# Nanobody variants against a Mut7-C RNAse domain protein

A tryptophan on a loop marks this site on a bacterial Mut7-C RNAse domain-containing protein, alongside helices bearing hydrophobic and positively charged side chains. All structures and binding effects here are inferred by computation, not observed.

Target: MENPLFLTQTHLSRVALWLTLFGYPTKVVTKLTKKEISLCTGGRCKVLTTSRRLEKTLKNLKVEYLILPNWEDWKTQLCMVLKHFNLKPNLSLNYCPLCLGKLKPVTPEEVKGKIPEGALRCGKNFTICPFCGKVYWEGGHKRLMKKTLKQLKLRCGDLFNSL

Starting nanobody: QVQLQESGGGLVQPGGSLRLSCAASGFTVYDYDMSWVRQAPGEGREWVSGIGEGDDDTDYADSVKGRFTIARDNVKNTLYLLMDSLKSDDTAVYYCAKDLAPPFFDFEPYVESWGQGTQVTVSS

In silico complex, binder last:
Amino acid sequence: MENPLFLTQTHLSRVALWLTLFGYPTKVVTKLTKKEISLCTGGRCKVLTTSRRLEKTLKNLKVEYLILPNWEDWKTQLCMVLKHFNLKPNLSLNYCPLCLGKLKPVTPEEVKGKIPEGALRCGKNFTICPFCGKVYWEGGHKRLMKKTLKQLKLRCGDLFNSL
Amino acid sequence: QVQLQESGGGLVQPGGSLRLSCAASGFTVYDYDMSWVRQAPGEGREWVSGIGEGDDDTDYADSVKGRFTIARDNVKNTLYLLMDSLKSDDTAVYYCAKDLAPPFFDFEPYVESWGQGTQVTVSS
């Protein structure tokens, strides 16, 4: 498993997933203990949290961090991360959303028997995670994802333009 | 705390209809992307249909488009899958899923939680 760019906890799982989908691998842990935070020392990762109680520990360990308001929805929270770290909300298929491993391109023949026959015929841009073996491809049902991405970009544009 | 309980499966003849239900507790179904996923014997899981967070916008896998309808009842906090014109290829265990994101890929939903599943068998 490769080093993540961000570390966060379960109540920010939607933010973490979307960061990973944008090419910013984000690890989720059950609890941000001092031990977990210490893995980010020396600039190894950045911590995302809603807990002001952690701020003293984060400062003492010199770990880069962002504290998000827990009263905001996940889209606003994600927009705050994107703005703070100057990140782009563009989908990429570079990292496995399950294990954060870097995805490798594969041919349909290499994954025959691991995915449905319809995907082999109609899918494109096949990749595999070398750590968990999960296969990903671009298919036809992207409409809900495109809608959510448009809504997110509008939300982030409003925040960035007004800030 | 999060619980998803599917029901409504059974044995049906080709051309028949079924309505699957997924009663949810521990969260509000309207606030999350929700989906139906199925797994046929000896195969991987296949995304069937999804409904978007905060609205009633829907999408379907090509294999079920025009035959299946996803819906939710926000008062009962319940997700439905209305299945018409059933085929033997629709035989599978059907799972209700609470998603972290809508599917970007045809195969892999980003599921936070699953139900226990309900068996649908279509045979002549």
């Amino acid at each position: 498993m490769e080093n993540p760019l961000f570390l966060t906890q379960t109540h920010l799982s939607r933010v973490a997933l979307w960061l990973t989908l944008f090419g910013y691998p984000t690890k989720v842990v059950t609890k941000l203990t001092k031990k977990e935070i210490s893995l980010c020392t020396g600039g190894r990762c950045k911590v995302l949290t809603t807990s002001r109680r952690l701020e003293k520990t984060l400062k003492n360990l010199k770990v880069e961090y962002l504290i998000l308001p827990n009263w905001e929805d996940w889209k606003t929270q994600l927009c705050m991360v994107l703005k703070h770290f100057n990140l782009k909300p563009n989908l990429s298929l570079n990292y496995c959303p399950l294990c954060l491993g870097k995805l490798k391109p594969v041919t349909p023949e290499e994954v025959k028997g691991k995915i449905p026959e319809g995907a082999l015929r109609c899918g494109k841009n096949f990749t595999i995670c070398p750590f968990c073996g999960k296969v990903y491809w671009e298919g036809g049902h992207k409409r809900l994802m495109k809608k959510t991405l448009k809504q997110l970009k509008l939300r982030c544009g409003d925040l960035f333009n007004s800030l | 705390q999060v619980q998803l309980q599917e029901s409504g499966g059974g044995l049906v003849q080709p051309g028949g209809s079924l309505r699957l239900s997924c009663a949810a507790s521990g969260f509000t179904v309207y606030d999350y992307d929700m989906s139906w996923v199925r797994q046929a014997p000896g195969e991987g899981r296949e995304w069937v249909s999804g409904i978007g967070e905060g609205d009633d916008d829907t999408d379907y896998a090509d294999s079920v488009k025009g035959r299946f309808t996803i819906a939710r009842d926000n008062v009962k906090n319940t997700l439905y899958l209305l299945m018409d014109s059933l085929k033997s290829d629709d035989t599978a265990v059907y799972y209700c899923a609470k998603d972290l994101a809508p599917p970007f890929f045809d195969f892999e939903p980003y599921v936070e939680s699953w139900g226990q599943g309900t068996q649908v068998t279509v045979s002549s």

Numbering runs sequentially along each chain, without an antibody scheme. "Position" always refers to the binder, while residues written like W137 belong to the target unless marked otherwise. Each variant modifies the running best, initially the starting nanobody.

## Variant 1

Problem: What follows from Y to L at position 32 (CDR1), G to E at position 50 (CDR2) and D to N at position 106 (CDR3)?

Solution: Binding is predicted to weaken greatly. Originally, position 32 contacts R14, position 50 grazes L144, and position 106 hydrogen-bonds to the G140 and H141 backbone. The variant cannot be placed reliably, leaving the cause unresolved.

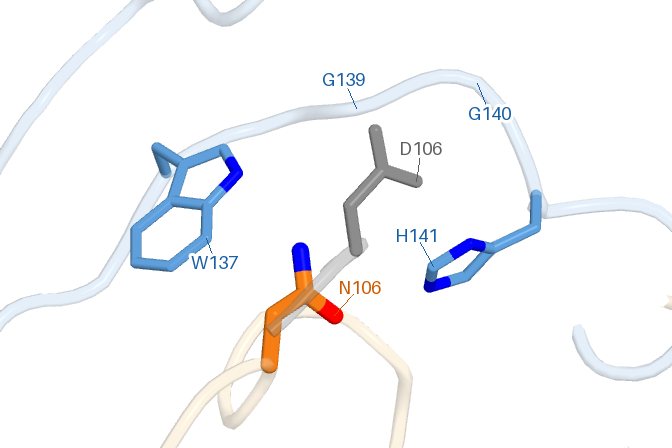
D (gray) to N (orange) at position 106, overlaid on the earlier pose, with target W137, G140 and H141 (blue). The close-ups each come from a single predicted structure, whose polar contacts are dashed; the discussion ignores those that don't recur across predictions.

## Variant 2

Problem: How does CDR2 take G to R at position 50, G to Q at position 52 and T to N at position 58?

Solution: These replacements are predicted to weaken binding sharply. Arginine and glutamine reach L144, glutamine hydrogen-bonds to K147, and position 58 keeps its backbone bond to R143. However, binder L100 loses S13 and R14, suggesting that the added bulk disturbs the fit elsewhere.

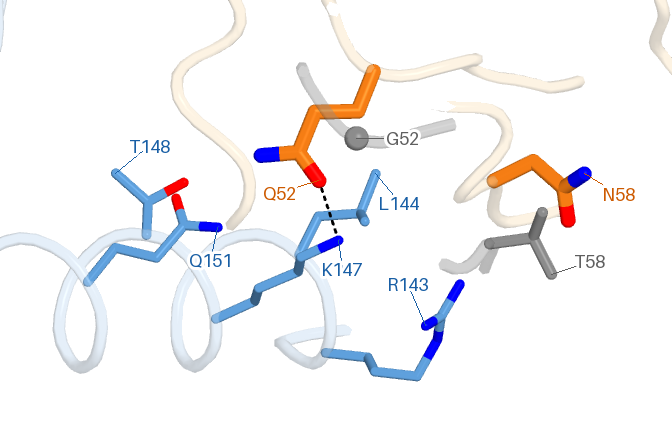
G to Q at position 52 and T to N at position 58, with R143, L144 and K147.

## Variant 3

Problem: What does G to L at position 52 do?

Solution: It is predicted to strengthen binding and becomes the running best. Where glycine hardly reaches L144, leucine rests against both L144 and K147, probably filling a hydrophobic gap. Binder D59 also gains a salt bridge to R143.

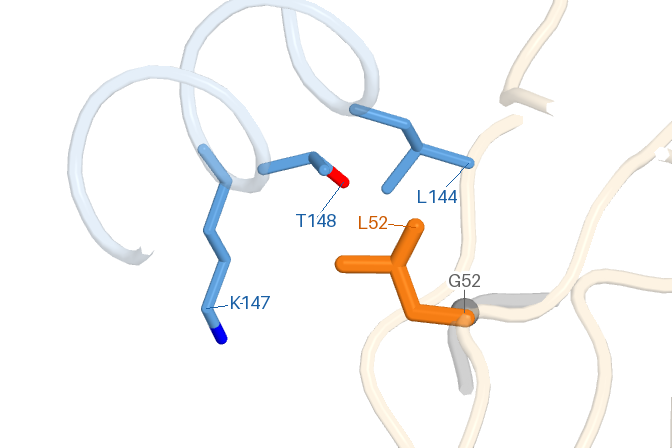
G to L at position 52, with L144 and K147.

## Variant 4

Problem: What about E to V at position 53 (CDR2), with A to Y at position 101 and F to H at position 105 (CDR3)?

Solution: Predicted binding weakens greatly, and no dependable pose emerges. Valine cannot reproduce glutamate's salt bridges to R14 and K75, tyrosine may crowd W18, and histidine puts a more polar ring beside L93 and W137. Any could contribute.

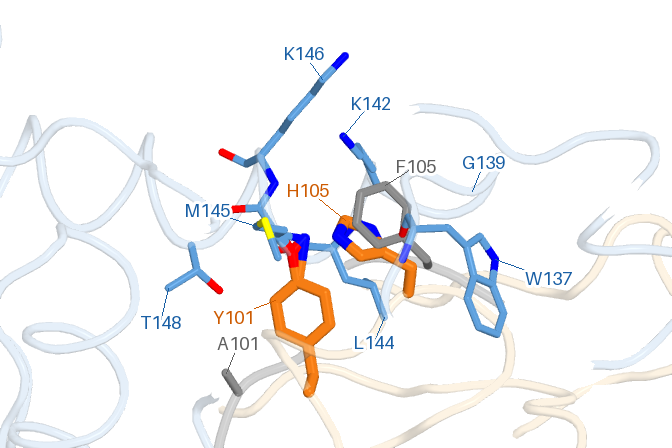
A to Y at position 101 and F to H at position 105, with W137, L144 and M145.

## Variant 5

Problem: How do D to N at position 106 and Y to F at position 110 fare in CDR3?

Solution: The pair is predicted to strengthen binding, and both carry forward. Aspartate only brushes W137 in the running best, whereas asparagine hydrogen-bonds to the V135 and W137 backbone, plausibly because its amide can donate hydrogen bonds. Phenylalanine keeps L17, L21 and M145 but loses P97. Neither replacement's effect is isolated.

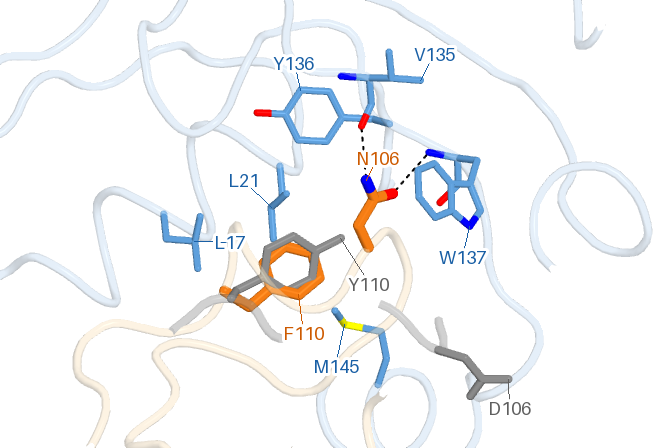
D to N at position 106 and Y to F at position 110, with L17, V135 and W137, the old binder overlaid on the new pose.

## Variant 6

Problem: What happens with E to D at position 53, N to F at position 106 and F to Y at position 110?

Solution: Much weaker binding is predicted. Phenylalanine lacks the amide that bonds to the target backbone, and aspartate has less reach toward R14 and K75. Without a trustworthy pose, these explanations remain tentative.

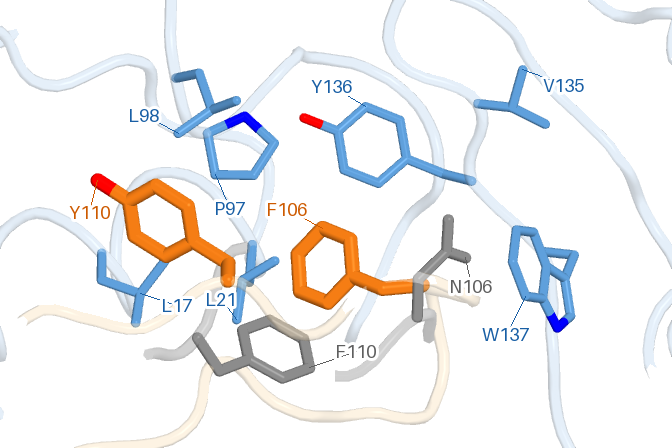
N to F at position 106 and F to Y at position 110, with L21, V135 and W137.

## Variant 7

Problem: What is the effect of P to A at position 109 in CDR3?

Solution: Predicted binding is essentially unchanged, so the running best stands. The smaller alanine retains P97 but loses Y136, perhaps offset by binder P102 reaching T148.

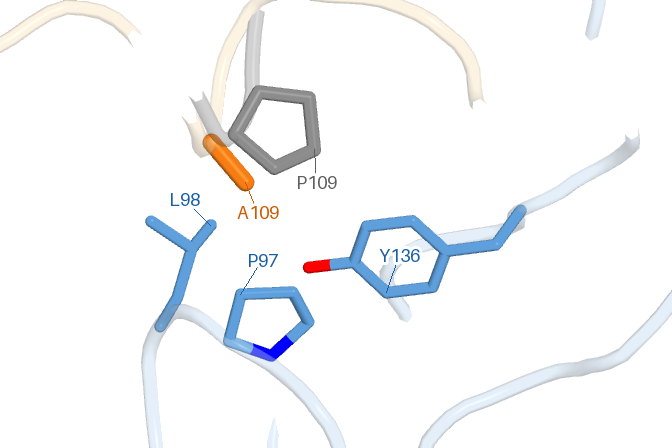
P to A at position 109, with P97 and Y136.

## Variant 8

Problem: What if F to G at position 105 accompanies P to A at position 109 and F to Y at position 110?

Solution: This combination is predicted to strengthen binding and becomes the running best. Glycine gives up phenylalanine's close contact with L93, W137 and E138. Alanine retains P97 and Y136, while tyrosine holds L17 and L21 but loses M145. Binder P102 gains W18, though binder E108 loses its K134 salt bridge. The contacts do not readily explain the gain; a more flexible CDR3 may settle better.

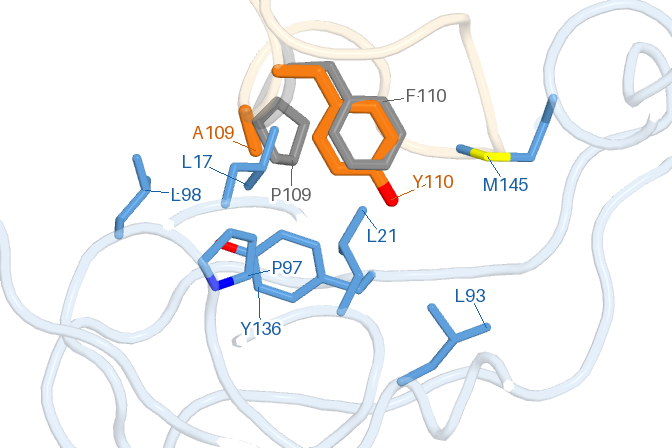
P to A at position 109 and F to Y at position 110, with L17, L21, P97 and Y136.

## Variant 9

Problem: How do D to T at position 57 (CDR2) and Y to A at position 110 perform?

Solution: They are predicted to weaken binding severely. Neutral threonine forfeits the salt bridges to R143 and K147, and alanine loses L21 and scarcely reaches L17. Both losses probably matter.

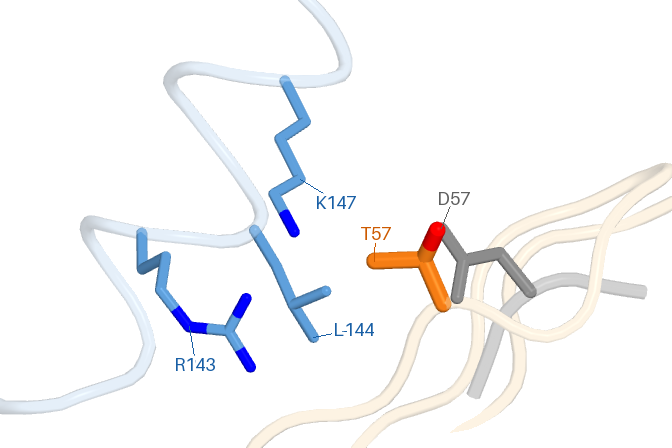
D to T at position 57, with R143, L144 and K147.

## Variant 10

Problem: What comes of G to S at position 50?

Solution: Binding is predicted to stay about level, and glycine is retained. Both small residues merely skim L144. Binder D59 loses its R143 salt bridge without evident cost.

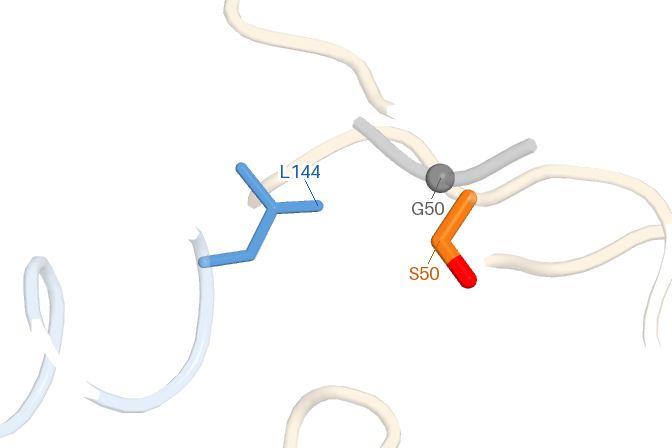
G to S at position 50, with L144.

## Variant 11

Problem: How does CDR3 respond to P to Q at position 103?

Solution: The replacement is predicted to weaken binding greatly. Glutamine contacts M145 more closely than proline does, but binder L100 loses S13, R14 and L17. Proline's rigid ring may therefore serve mainly to shape the loop.

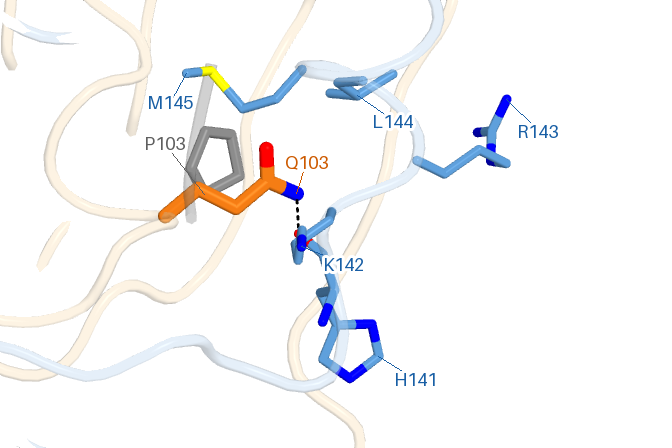
P to Q at position 103, with H141 and M145.

## Variant 12

Problem: What results from D to S at position 55 (CDR2) and P to Y at position 103?

Solution: Far weaker binding is expected. Serine drops the hydrogen bond to Q151. Tyrosine reaches L93 and M145, but the pose shifts and binder D57 loses R143 and L144, consistent with a structural role for proline.

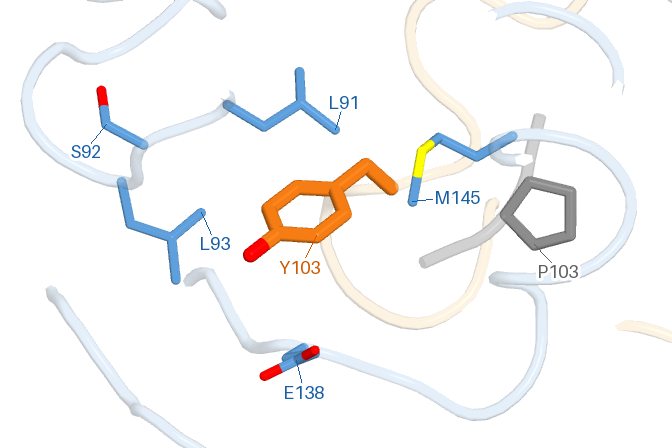
P to Y at position 103, with L93 and M145, the old binder overlaid on the new pose.

## Variant 13

Problem: What do F to Y at position 104 and G to P at position 105 do in CDR3?

Solution: Together they are predicted to weaken binding drastically, leaving no credible pose. Phenylalanine lies among L91, L93 and M145, where an added hydroxyl may fit poorly, and proline may overconstrain the backbone near W137.

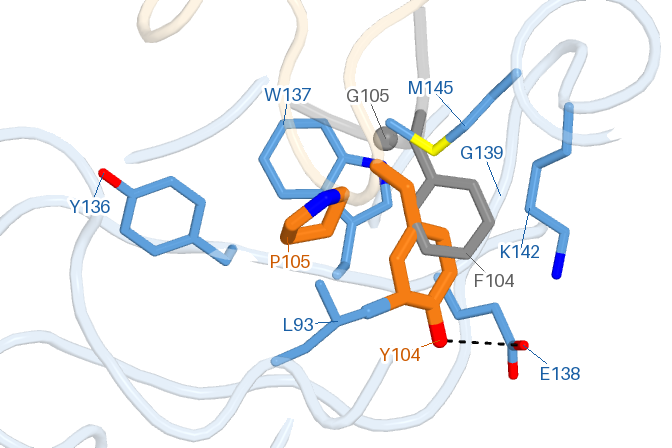
F to Y at position 104 and G to P at position 105, with L93, W137 and M145.

## Variant 14

Problem: How about D to M at position 57 with G to N at position 105?

Solution: Modelled binding weakens greatly. Asparagine adds a hydrogen bond to H141, but uncharged methionine loses the salt bridges to R143 and K147. The binder shifts, and its L100 leaves S13, R14 and L17.

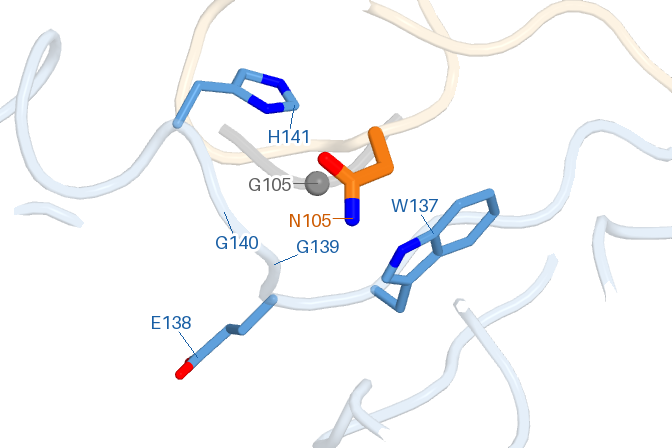
G to N at position 105, with W137, G139 and H141.

## Variant 15

Problem: What follows from E to D at position 53 and L to I at position 100 (CDR3)?

Solution: The pair is predicted to weaken binding sharply. Aspartate preserves the bonds to R14, W74 and K75, whereas isoleucine keeps none of leucine's contacts with S13, R14, L17 and W18. Its branching near the backbone is the likelier cause, though it is not tested alone.

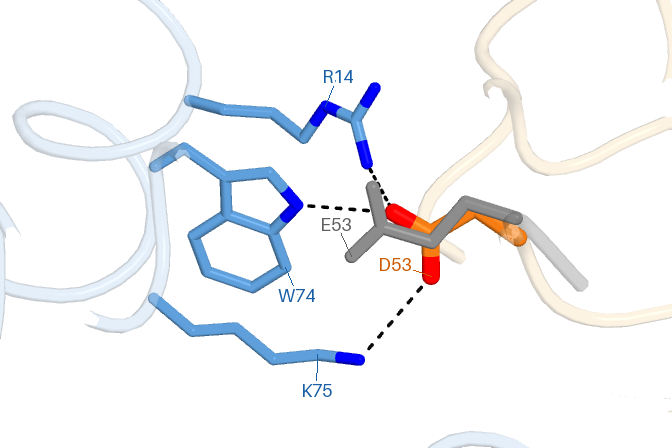
E to D at position 53, with R14, W74 and K75.

## The overall best

Variant 8 is predicted to bind far more strongly than the start, with a confidently modelled interface. It differs by binder L52, G105, N106 and A109.

Final nanobody: QVQLQESGGGLVQPGGSLRLSCAASGFTVYDYDMSWVRQAPGEGREWVSGILEGDDDTDYADSVKGRFTIARDNVKNTLYLLMDSLKSDDTAVYYCAKDLAPPFGNFEAYVESWGQGTQVTVSS

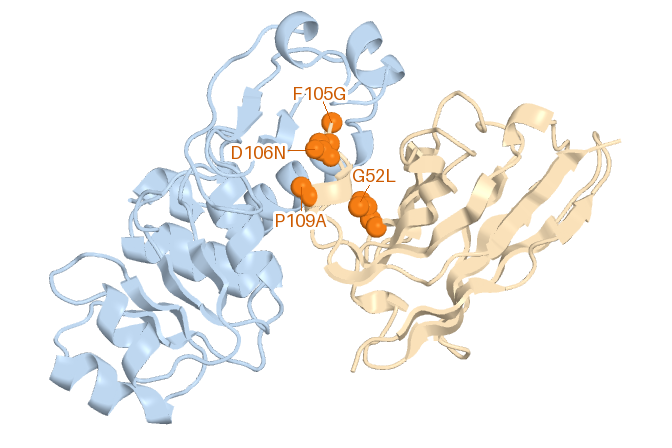
The final complex, with the target pale blue, the binder pale orange and side chains differing from the start as orange spheres.

## What this target wants

In CDR2, the predictions favor acidic side chains at position 53, facing R14 and K75, and position 57, facing R143 and K147. Leucine suits position 52 beside L144, with a small residue at position 50.

In CDR3, they favor leucine at position 100 against the R14 helix, proline at position 103, phenylalanine at position 104, asparagine at position 106 beside V135, and an aromatic ring at position 110 over L17 and L21. Glycine at position 105 and alanine at position 109 are favored only as part of a combination.

They argue against neutralizing those acids or dislodging binder L100: new local contacts repeatedly accompany weaker predicted binding when that leucine loses its seat.